Student: The target is a bacterial single-stranded DNA-binding protein. Where does our 85-residue helical minibinder sit on it?

Tutor: Across a face of strands and their neighbouring loops, with further contacts to the C-terminal tail. The structures and binding outcomes here are all computed predictions, with no measurements behind them.

Student: The target's sequence is: MASINKVILIGNLGRDPETRYTADGSTAICNILMATSRRYKDSQGQVQEETEWHRVVFFGRQAEVAQTYLRKGNPVYIEGRLRTRRYTDKEGVERYYTEIICETMQLLGSRNSSSAPVHQSDEAFESPRRAAPAARPASQPAQPAQPAVAADSFSDDDIPF

And the starting binder is: GHSDAEFEAMADLYEKMTKLVEKRMEGMSDEEFRREMMRALREFYRKHGASRRHLRQMYRMMRKLMGEEEAREIMREFMRWLRRQ

Modelled complex:
């Protein structure tokens, strides 16, 4: 039976990339935090916006490219795979978290002039560009409703679904 | 501008959460992890408030980083603290 483990993301970095090296110093490991957003109508017909945060990991040459060319706020295209990591904490409890291992990265669109001029757009200009305008940080700002939600409107079974 | 402030706040929170998970991987105790996670959530509230949308995003971030059960425990504690504010 064939299988697929594929994630495809277009979104924006929340922070500059962070790069470190393996213990023997031979392999760069770069992490980014990026956001994707989608809009949909709920069962009452109300438009909702859902933002998801992702940790994406790059190894080796791709880590160096990510460190060099990606900055906070930049749009990015990622193809990768899910990886669930397992570790044992100090109390001996096994813990798990899931991250995305980058397989393909493409720098997108309208970065500041200093880092990626026209080159990335020459041939790609002929392709549909799903630059992440919906994932740009300048998407619709949060509405100015900043009321602290009344705490008694939440119960244990109201934890966000 | 103001339109970017919520994105920045959430990015800052997610970064802090991710680093706390890394510290637990490196030997931080569960007790200290829970204290520091609660501190990050409370600081977020003091700076930005906590709308229903904020609470949903906090839970989703934690669920990815530490799983549903632990995320629910921490959210329950945070929501209990909110009721006292």
């Amino acid at each position: 039976m064939a299988s697929i483990n594929k994630v495809i993301l277009i979104g924006n970095l929340g922070r500059d990339p962070e790069t470190r090296y393996t213990a023997d110093g031979s392999t760069a490991i770069c992490n980014i935090l990026m956001a994707t957003s989608r809009r949909y109508k709920d069962s009452q017909g109300q438009v909702q916006e859902e933002t998801e945060w992702h940790r994406v990991v790059f190894f080796g040459r791709q880590a160096e490219v990510a460190q060099t060319y990606l900055r906070k706020g930049n749009p990015v295209y990622i193809e990768g795979r899910l990886r669930t990591r397992r570790y044992t904490d100090k109390e001996g409890v096994e813990r798990y978290y899931t991250e995305i291992i980058c397989e393909t990265m493409q720098l997108l669109g309208s970065r500041n002039s200093s880092s990626a001029p026209v080159h990335q757009s020459d041939e790609a200009f002929e392709s549909p560009r799903r630059a992440a305008p919906a994932a740009r940080p300048a998407s619709q700002p949060a509405q100015p409703a900043q009321p602290a939600v009344a705490a008694d409107s939440f119960s244990d079974d109201d934890i966000p679904f | 501008g103001h339109s970017d402030a919520e994105f920045e706040a959430m990015a800052d929170l997610y970064e802090k959460m991710t680093k706390l998970v890394e510290k637990r991987m490196e030997g931080m105790s569960d007790e200290e992890f829970r204290r520091e996670m609660m501190r990050a959530l409370r600081e977020f509230y003091r700076k930005h408030g906590a709308s229903r949308r904020h609470l949903r995003q906090m839970y989703r971030m934690m669920r990815k980083l530490m799983g549903e059960e632990e995320a629910r425990e921490i959210m329950r504690e945070f929501m209990r603290w909110l009721r006292r504010q």

Could you help me understand how methionine in place of the binder's Ala11 affects recognition of the target?

Tutor: Predicted recognition suffers badly. Ala11, in the first helix, rests against the target's Gly14 and Trp53. Methionine also reaches the target's Arg15 and Leu33, but binder Phe7 loses its packing on Trp53. The longer side chain probably crowds a closely fitting patch. The starting design remains the incumbent, our best so far and the basis for the next round.

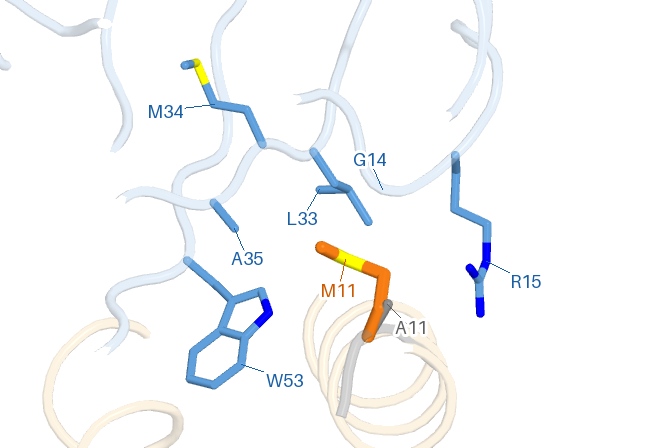
Methionine (orange) in place of Ala11 (gray), with the old binder laid onto the new pose and target residues including Gly14, Arg15, Leu33 and Trp53 in blue. Here and below, any dashes link polar atoms that lie close in one sampled model; the discussion ignores those that don't recur across predictions.

Student: Should I prioritize alanine in place of Met25 when choosing binders to make?

Tutor: No, deprioritize it; predicted binding falls. Met25, in the first helix, lies against the target's Tyr87 and Tyr97, whereas alanine reaches only Tyr87. A long, flexible nonpolar side chain seems useful for spanning both rings.

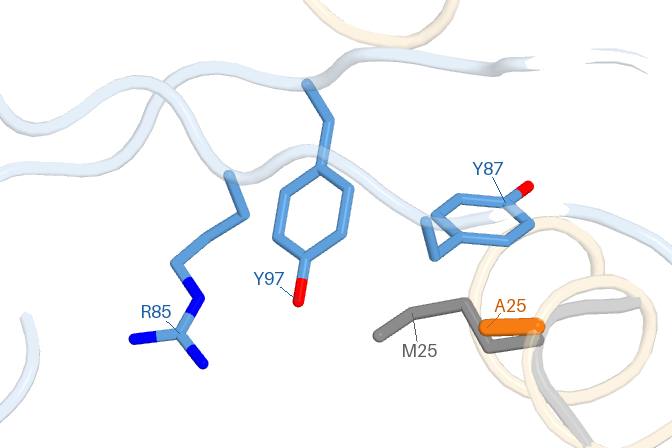
Alanine in place of Met25, with target Arg85, Tyr87 and Tyr97.

Student: Does the variant with tyrosine in place of Arg76 bind less well than the incumbent?

Tutor: No, it is predicted to bind about as well. Arg76, in the fourth helix, touches Asp156 and Ile159 in the target's tail. Tyrosine keeps only Ile159, and binder Arg56 leaves target Pro160, apparently at little cost. Ties like this leave the incumbent in place.

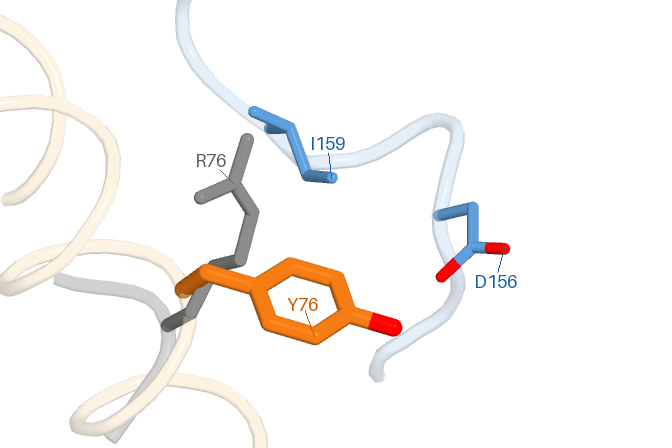
Tyrosine in place of Arg76, with target Asp156 and Ile159.

Student: Would you expect phenylalanine in place of Tyr14 to loosen the binder's hold?

Tutor: No, it tightens the predicted hold, and this design becomes the incumbent. From the first helix, either ring packs against the target's Leu33, Trp53 and His54, so the contacts alone don't explain the gain. Perhaps this largely nonpolar patch prefers a ring with no hydroxyl to bury.

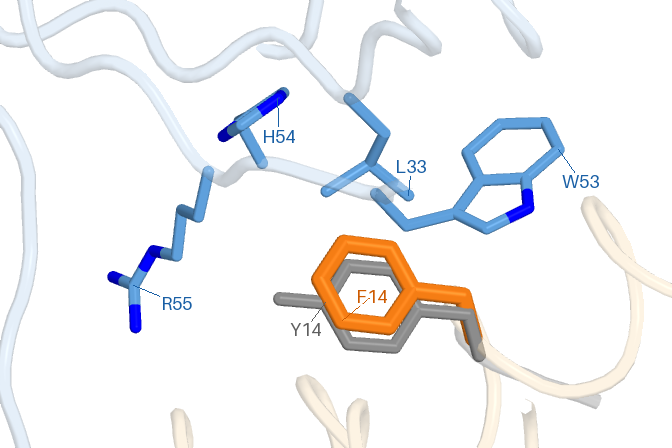
Phenylalanine in place of Tyr14, with target Leu33, Trp53, His54 and Arg55.

Student: Is the variant with isoleucine in place of Tyr59 a stronger binder?

Tutor: No, its modelled binding is about the same. Tyr59, in the third helix, lies on the target's Ile159 and Phe161, while isoleucine finds no lasting partner. The pose shifts, and binder Leu55, Arg56 and Arg72 also lose tail contacts, which suggests these contribute little.

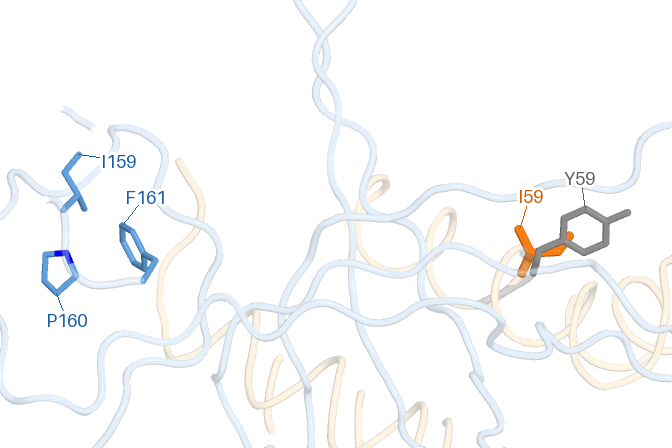
Isoleucine in place of Tyr59, with target Ile159, Pro160 and Phe161.

Student: I wonder what tryptophan in place of Ala50 does for recognition.

Tutor: Predicted recognition looks essentially the same. Ala50 sits in a binder loop and only grazes the target's Ala148 and Val149. Tryptophan settles against nothing on the target, and binder Arg52 loses target Phe154. A large ring presumably offers little without a surface to cover.

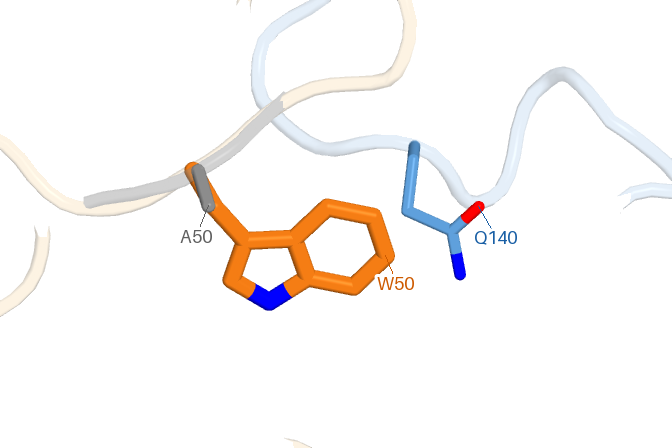
Tryptophan in place of Ala50, with the old binder laid onto the new pose and target Gln140 drawn.

Student: Does isoleucine in place of Arg72 deserve priority?

Tutor: Not particularly; computed binding is essentially unchanged. In the fourth helix, Arg72 leans on target Ile159, which isoleucine merely brushes. Binder Arg83 gains a salt bridge to target Asp156 while binder Arg52 loses target Phe154, so the tail contacts seem simply to be reshuffled.

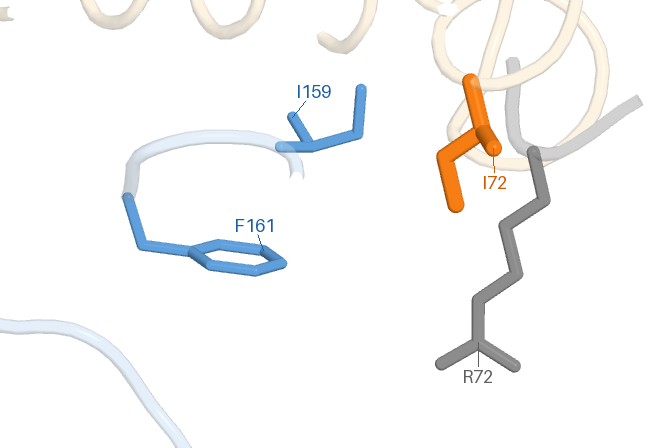
Isoleucine in place of Arg72, with target Ile159 and Phe161.

Student: With lysine in place of Arg60, does the design bind less well than the incumbent?

Tutor: No, just about as well in the predictions. Arg60, in the third helix, forms a salt bridge with target Glu50 and a hydrogen bond to the backbone of target Phe161. Lysine instead pairs with the target's Glu52 and bonds to its Thr51 backbone. Either positive side chain can apparently find an acidic partner here.

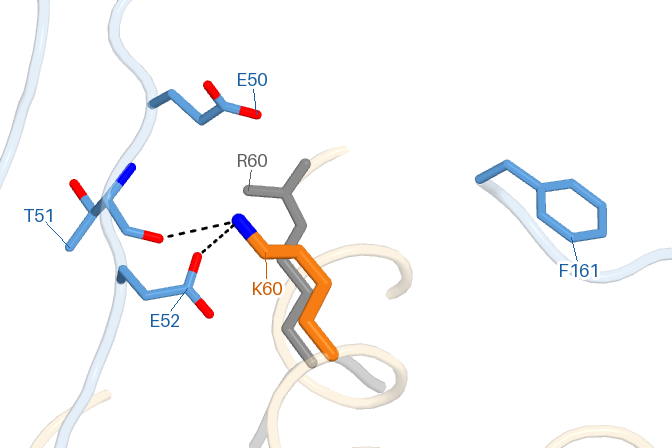
Lysine in place of Arg60, with target Glu50, Thr51, Glu52 and Phe161.

Student: Would asparagine in place of Arg52 loosen the hold?

Tutor: No, the expected hold is much the same. The binder's Arg52, in the third helix, packs against target Phe154 and forms a salt bridge with target Asp158. The shorter, neutral asparagine keeps neither, and the pose shifts, shedding other tail contacts. Again, these look dispensable.

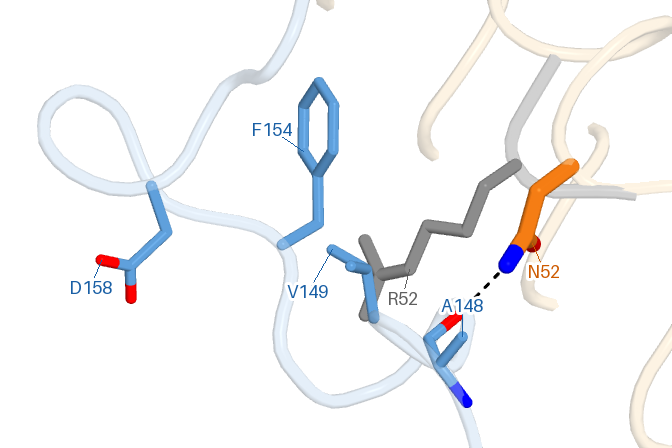
Asparagine in place of Arg52, with target Ala148, Val149, Phe154 and Asp158.

Student: Does threonine in place of Arg24 make a stronger binder?

Tutor: No, it is predicted to be weaker. Arg24, in the first helix, hydrogen-bonds to the target's Tyr87 and lies against its Asp89 and Arg95. Threonine keeps Tyr87 and Arg95 and removes a close pairing of positive charges, but loses Asp89. Arginine's reach may be worth more than the repulsion costs.

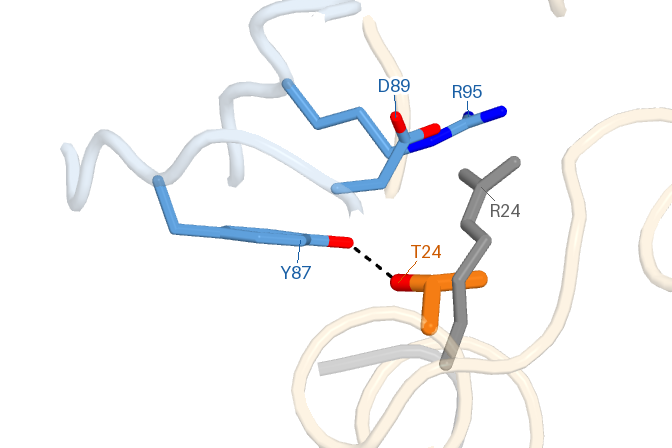
Threonine in place of Arg24, with target Tyr87, Asp89 and Arg95.

Student: How does threonine in place of Asp30 affect recognition?

Tutor: Predicted recognition improves. Asp30, in the second helix, has a salt bridge to the target's Arg95 but sits near its negative Asp89 and Glu91. Neutral threonine hydrogen-bonds to all three and adds a backbone bond to Glu91, probably relieving repulsion while still satisfying polar partners. Thr30 joins Phe14 in the incumbent.

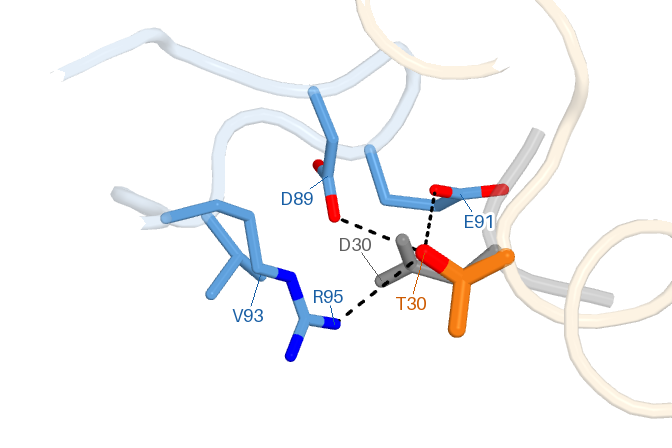
Threonine in place of Asp30, with target Asp89, Glu91, Val93 and Arg95.

Student: Should I prioritize isoleucine in place of Phe7?

Tutor: No, move it down the list; computed binding falls. Phe7, early in the first helix, covers the target's Gly14, Ala35 and Trp53. Isoleucine retains only Trp53, suggesting that this surface suits a broad ring better than a compact, branched side chain.

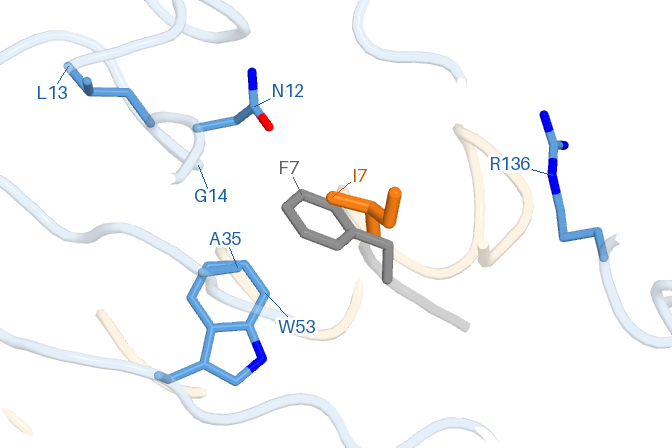
Isoleucine in place of Phe7, with target residues including Gly14, Ala35 and Trp53.

Student: Does the variant with phenylalanine in place of Tyr59 bind less well than the incumbent?

Tutor: No, it is modelled to bind about equally. Both rings contact the target's Ile159 and Phe161. Elsewhere, binder Arg60 gains packing on target Glu50, and binder Gln57 loses a hydrogen bond to target Trp53. The hydroxyl seems unimportant here.

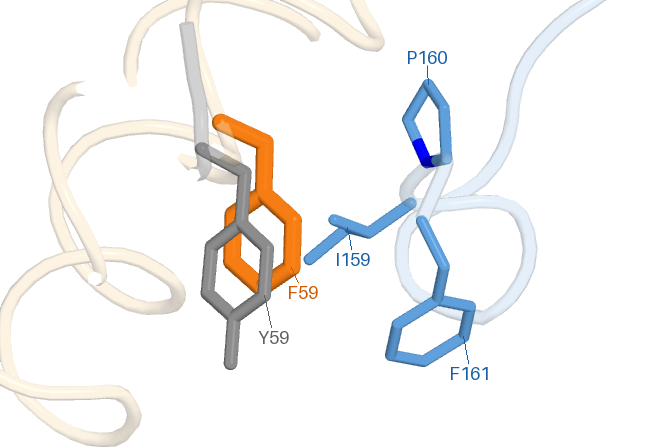
Phenylalanine in place of Tyr59, with target Ile159, Pro160 and Phe161.

Student: Would you expect aspartate in place of Glu22 to loosen the hold?

Tutor: No, the predicted hold tightens. Both acids form a salt bridge from the first helix to target Arg55. With the shorter one the pose shifts: binder Met79 gains target Asp158, while binder Thr18, Val21 and Gln57 lose contacts. Aspartate may place the bridge more favorably, though the contacts don't settle it. The incumbent now carries Asp22 too.

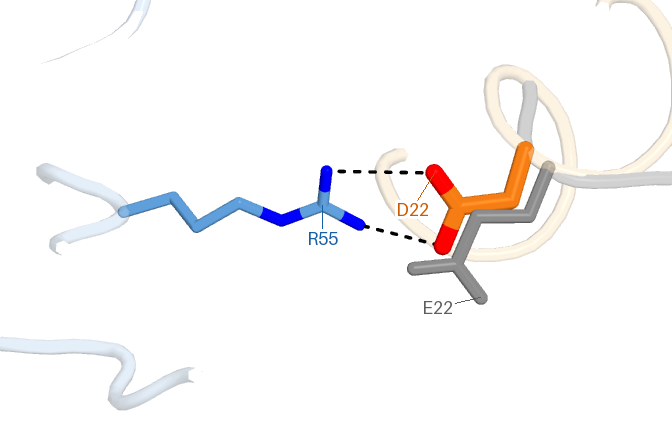
Aspartate in place of Glu22, with target Arg55.

Student: Is the binder stronger with proline in place of Thr18?

Tutor: No, it is predicted to be far weaker. Thr18 only skims the target's Leu33 and Arg55. Proline packs against Arg55, while binder Phe7 loses target Leu13. The likelier problem is the backbone: proline lacks the amide hydrogen needed for helical bonding and may distort the middle of the first helix.

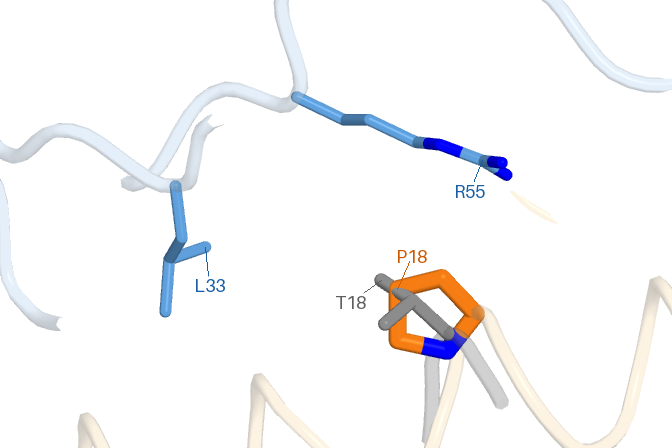
Proline in place of Thr18, with target Leu33 and Arg55.

Student: What happens to recognition with serine in place of Glu31?

Tutor: It looks essentially the same in the predictions. Either side chain at this second-helix position hardly reaches target Glu91, which may be why removing the charge matters little. Binder Thr30 loses its hydrogen bond to target Arg95 without evident cost.

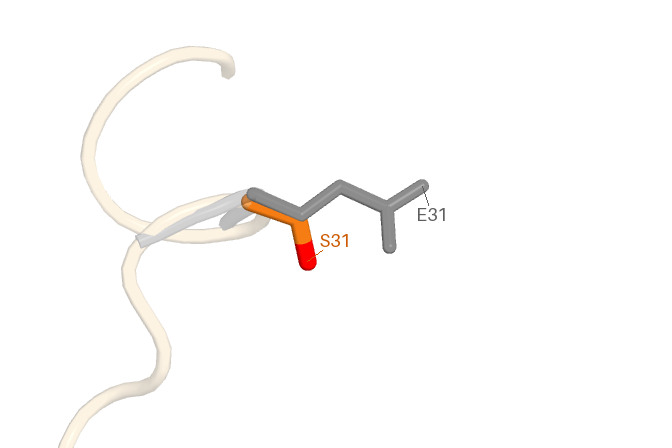
Serine in place of Glu31, with no target residue close enough to draw.

Student: Is aspartate in place of Glu8 one to prioritize?

Tutor: There is no particular reason to; predicted binding stays about level. Glu8, in the first helix, forms salt bridges with the target's Arg15 and Lys72. Aspartate keeps the Lys72 bridge and meets Arg15 through a backbone hydrogen bond. Binder Thr18 and Val21 regain packing, perhaps offsetting the lost bridge.

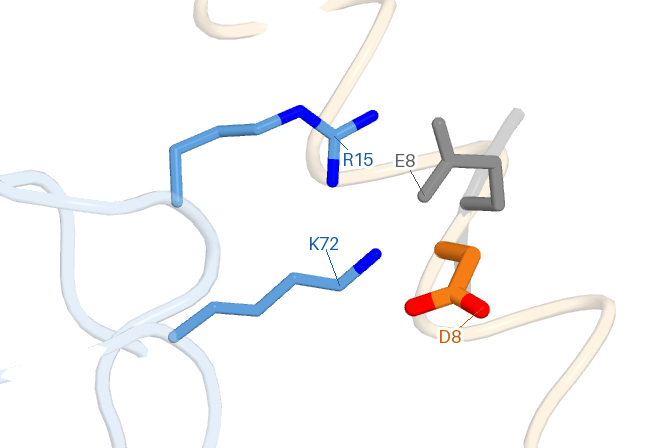
Aspartate in place of Glu8, with target Arg15 and Lys72.

Student: Does tryptophan in place of Tyr59 leave the design binding less well than the incumbent?

Tutor: No, about as well, as computed. The larger ring keeps the target's Ile159 and trades its Phe161 for Pro160. With isoleucine and phenylalanine also tolerated, the position seems undemanding.

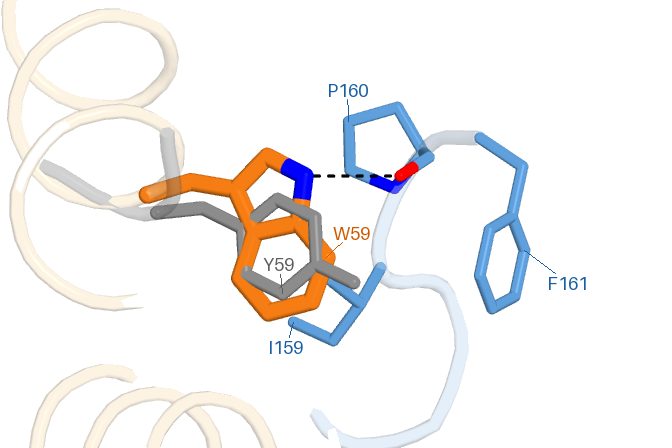
Tryptophan in place of Tyr59, with target Ile159, Pro160 and Phe161.

Student: Which design comes out best over all the rounds?

Tutor: The one carrying Phe14, Asp22 and Thr30, which is predicted to bind far better than the start, with a confidently modelled interface. Its sequence is: GHSDAEFEAMADLFEKMTKLVDKRMEGMSTEEFRREMMRALREFYRKHGASRRHLRQMYRMMRKLMGEEEAREIMREFMRWLRRQ

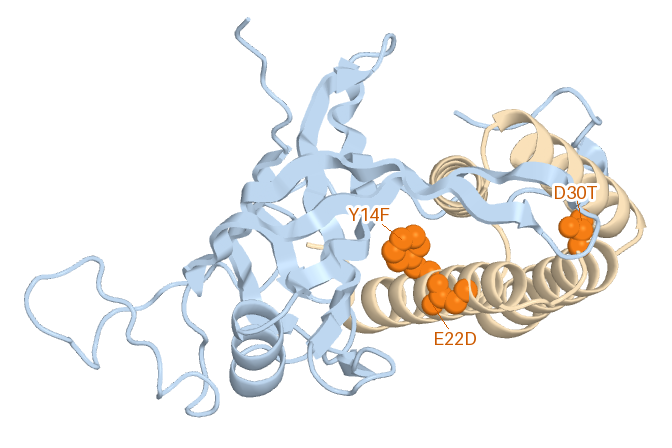
The whole final complex, with the target pale blue, the binder pale orange and the replacements Phe14, Asp22 and Thr30 as orange spheres.

Student: So what does this target want from a binder?

Tutor: The predictions favor an intact first helix fitted closely against the target's strands. Around target Leu33 and Trp53, that means phenylalanine at binder positions 7 and 14 and a small residue at 11. Further along, they favor aspartate at 22 for target Arg55, arginine's reach at 24, and a long nonpolar side chain at 25 spanning target Tyr87 and Tyr97. At binder position 30, a neutral hydrogen-bonding residue suits the target's Asp89, Glu91 and Arg95.

They argue against bulk at binder position 11, proline at 18, smaller side chains at 7, 24 or 25, and negative charge at 30. The replacements facing the target's tail leave predicted binding about the same, so the strand face and its neighbouring loops deserve attention first.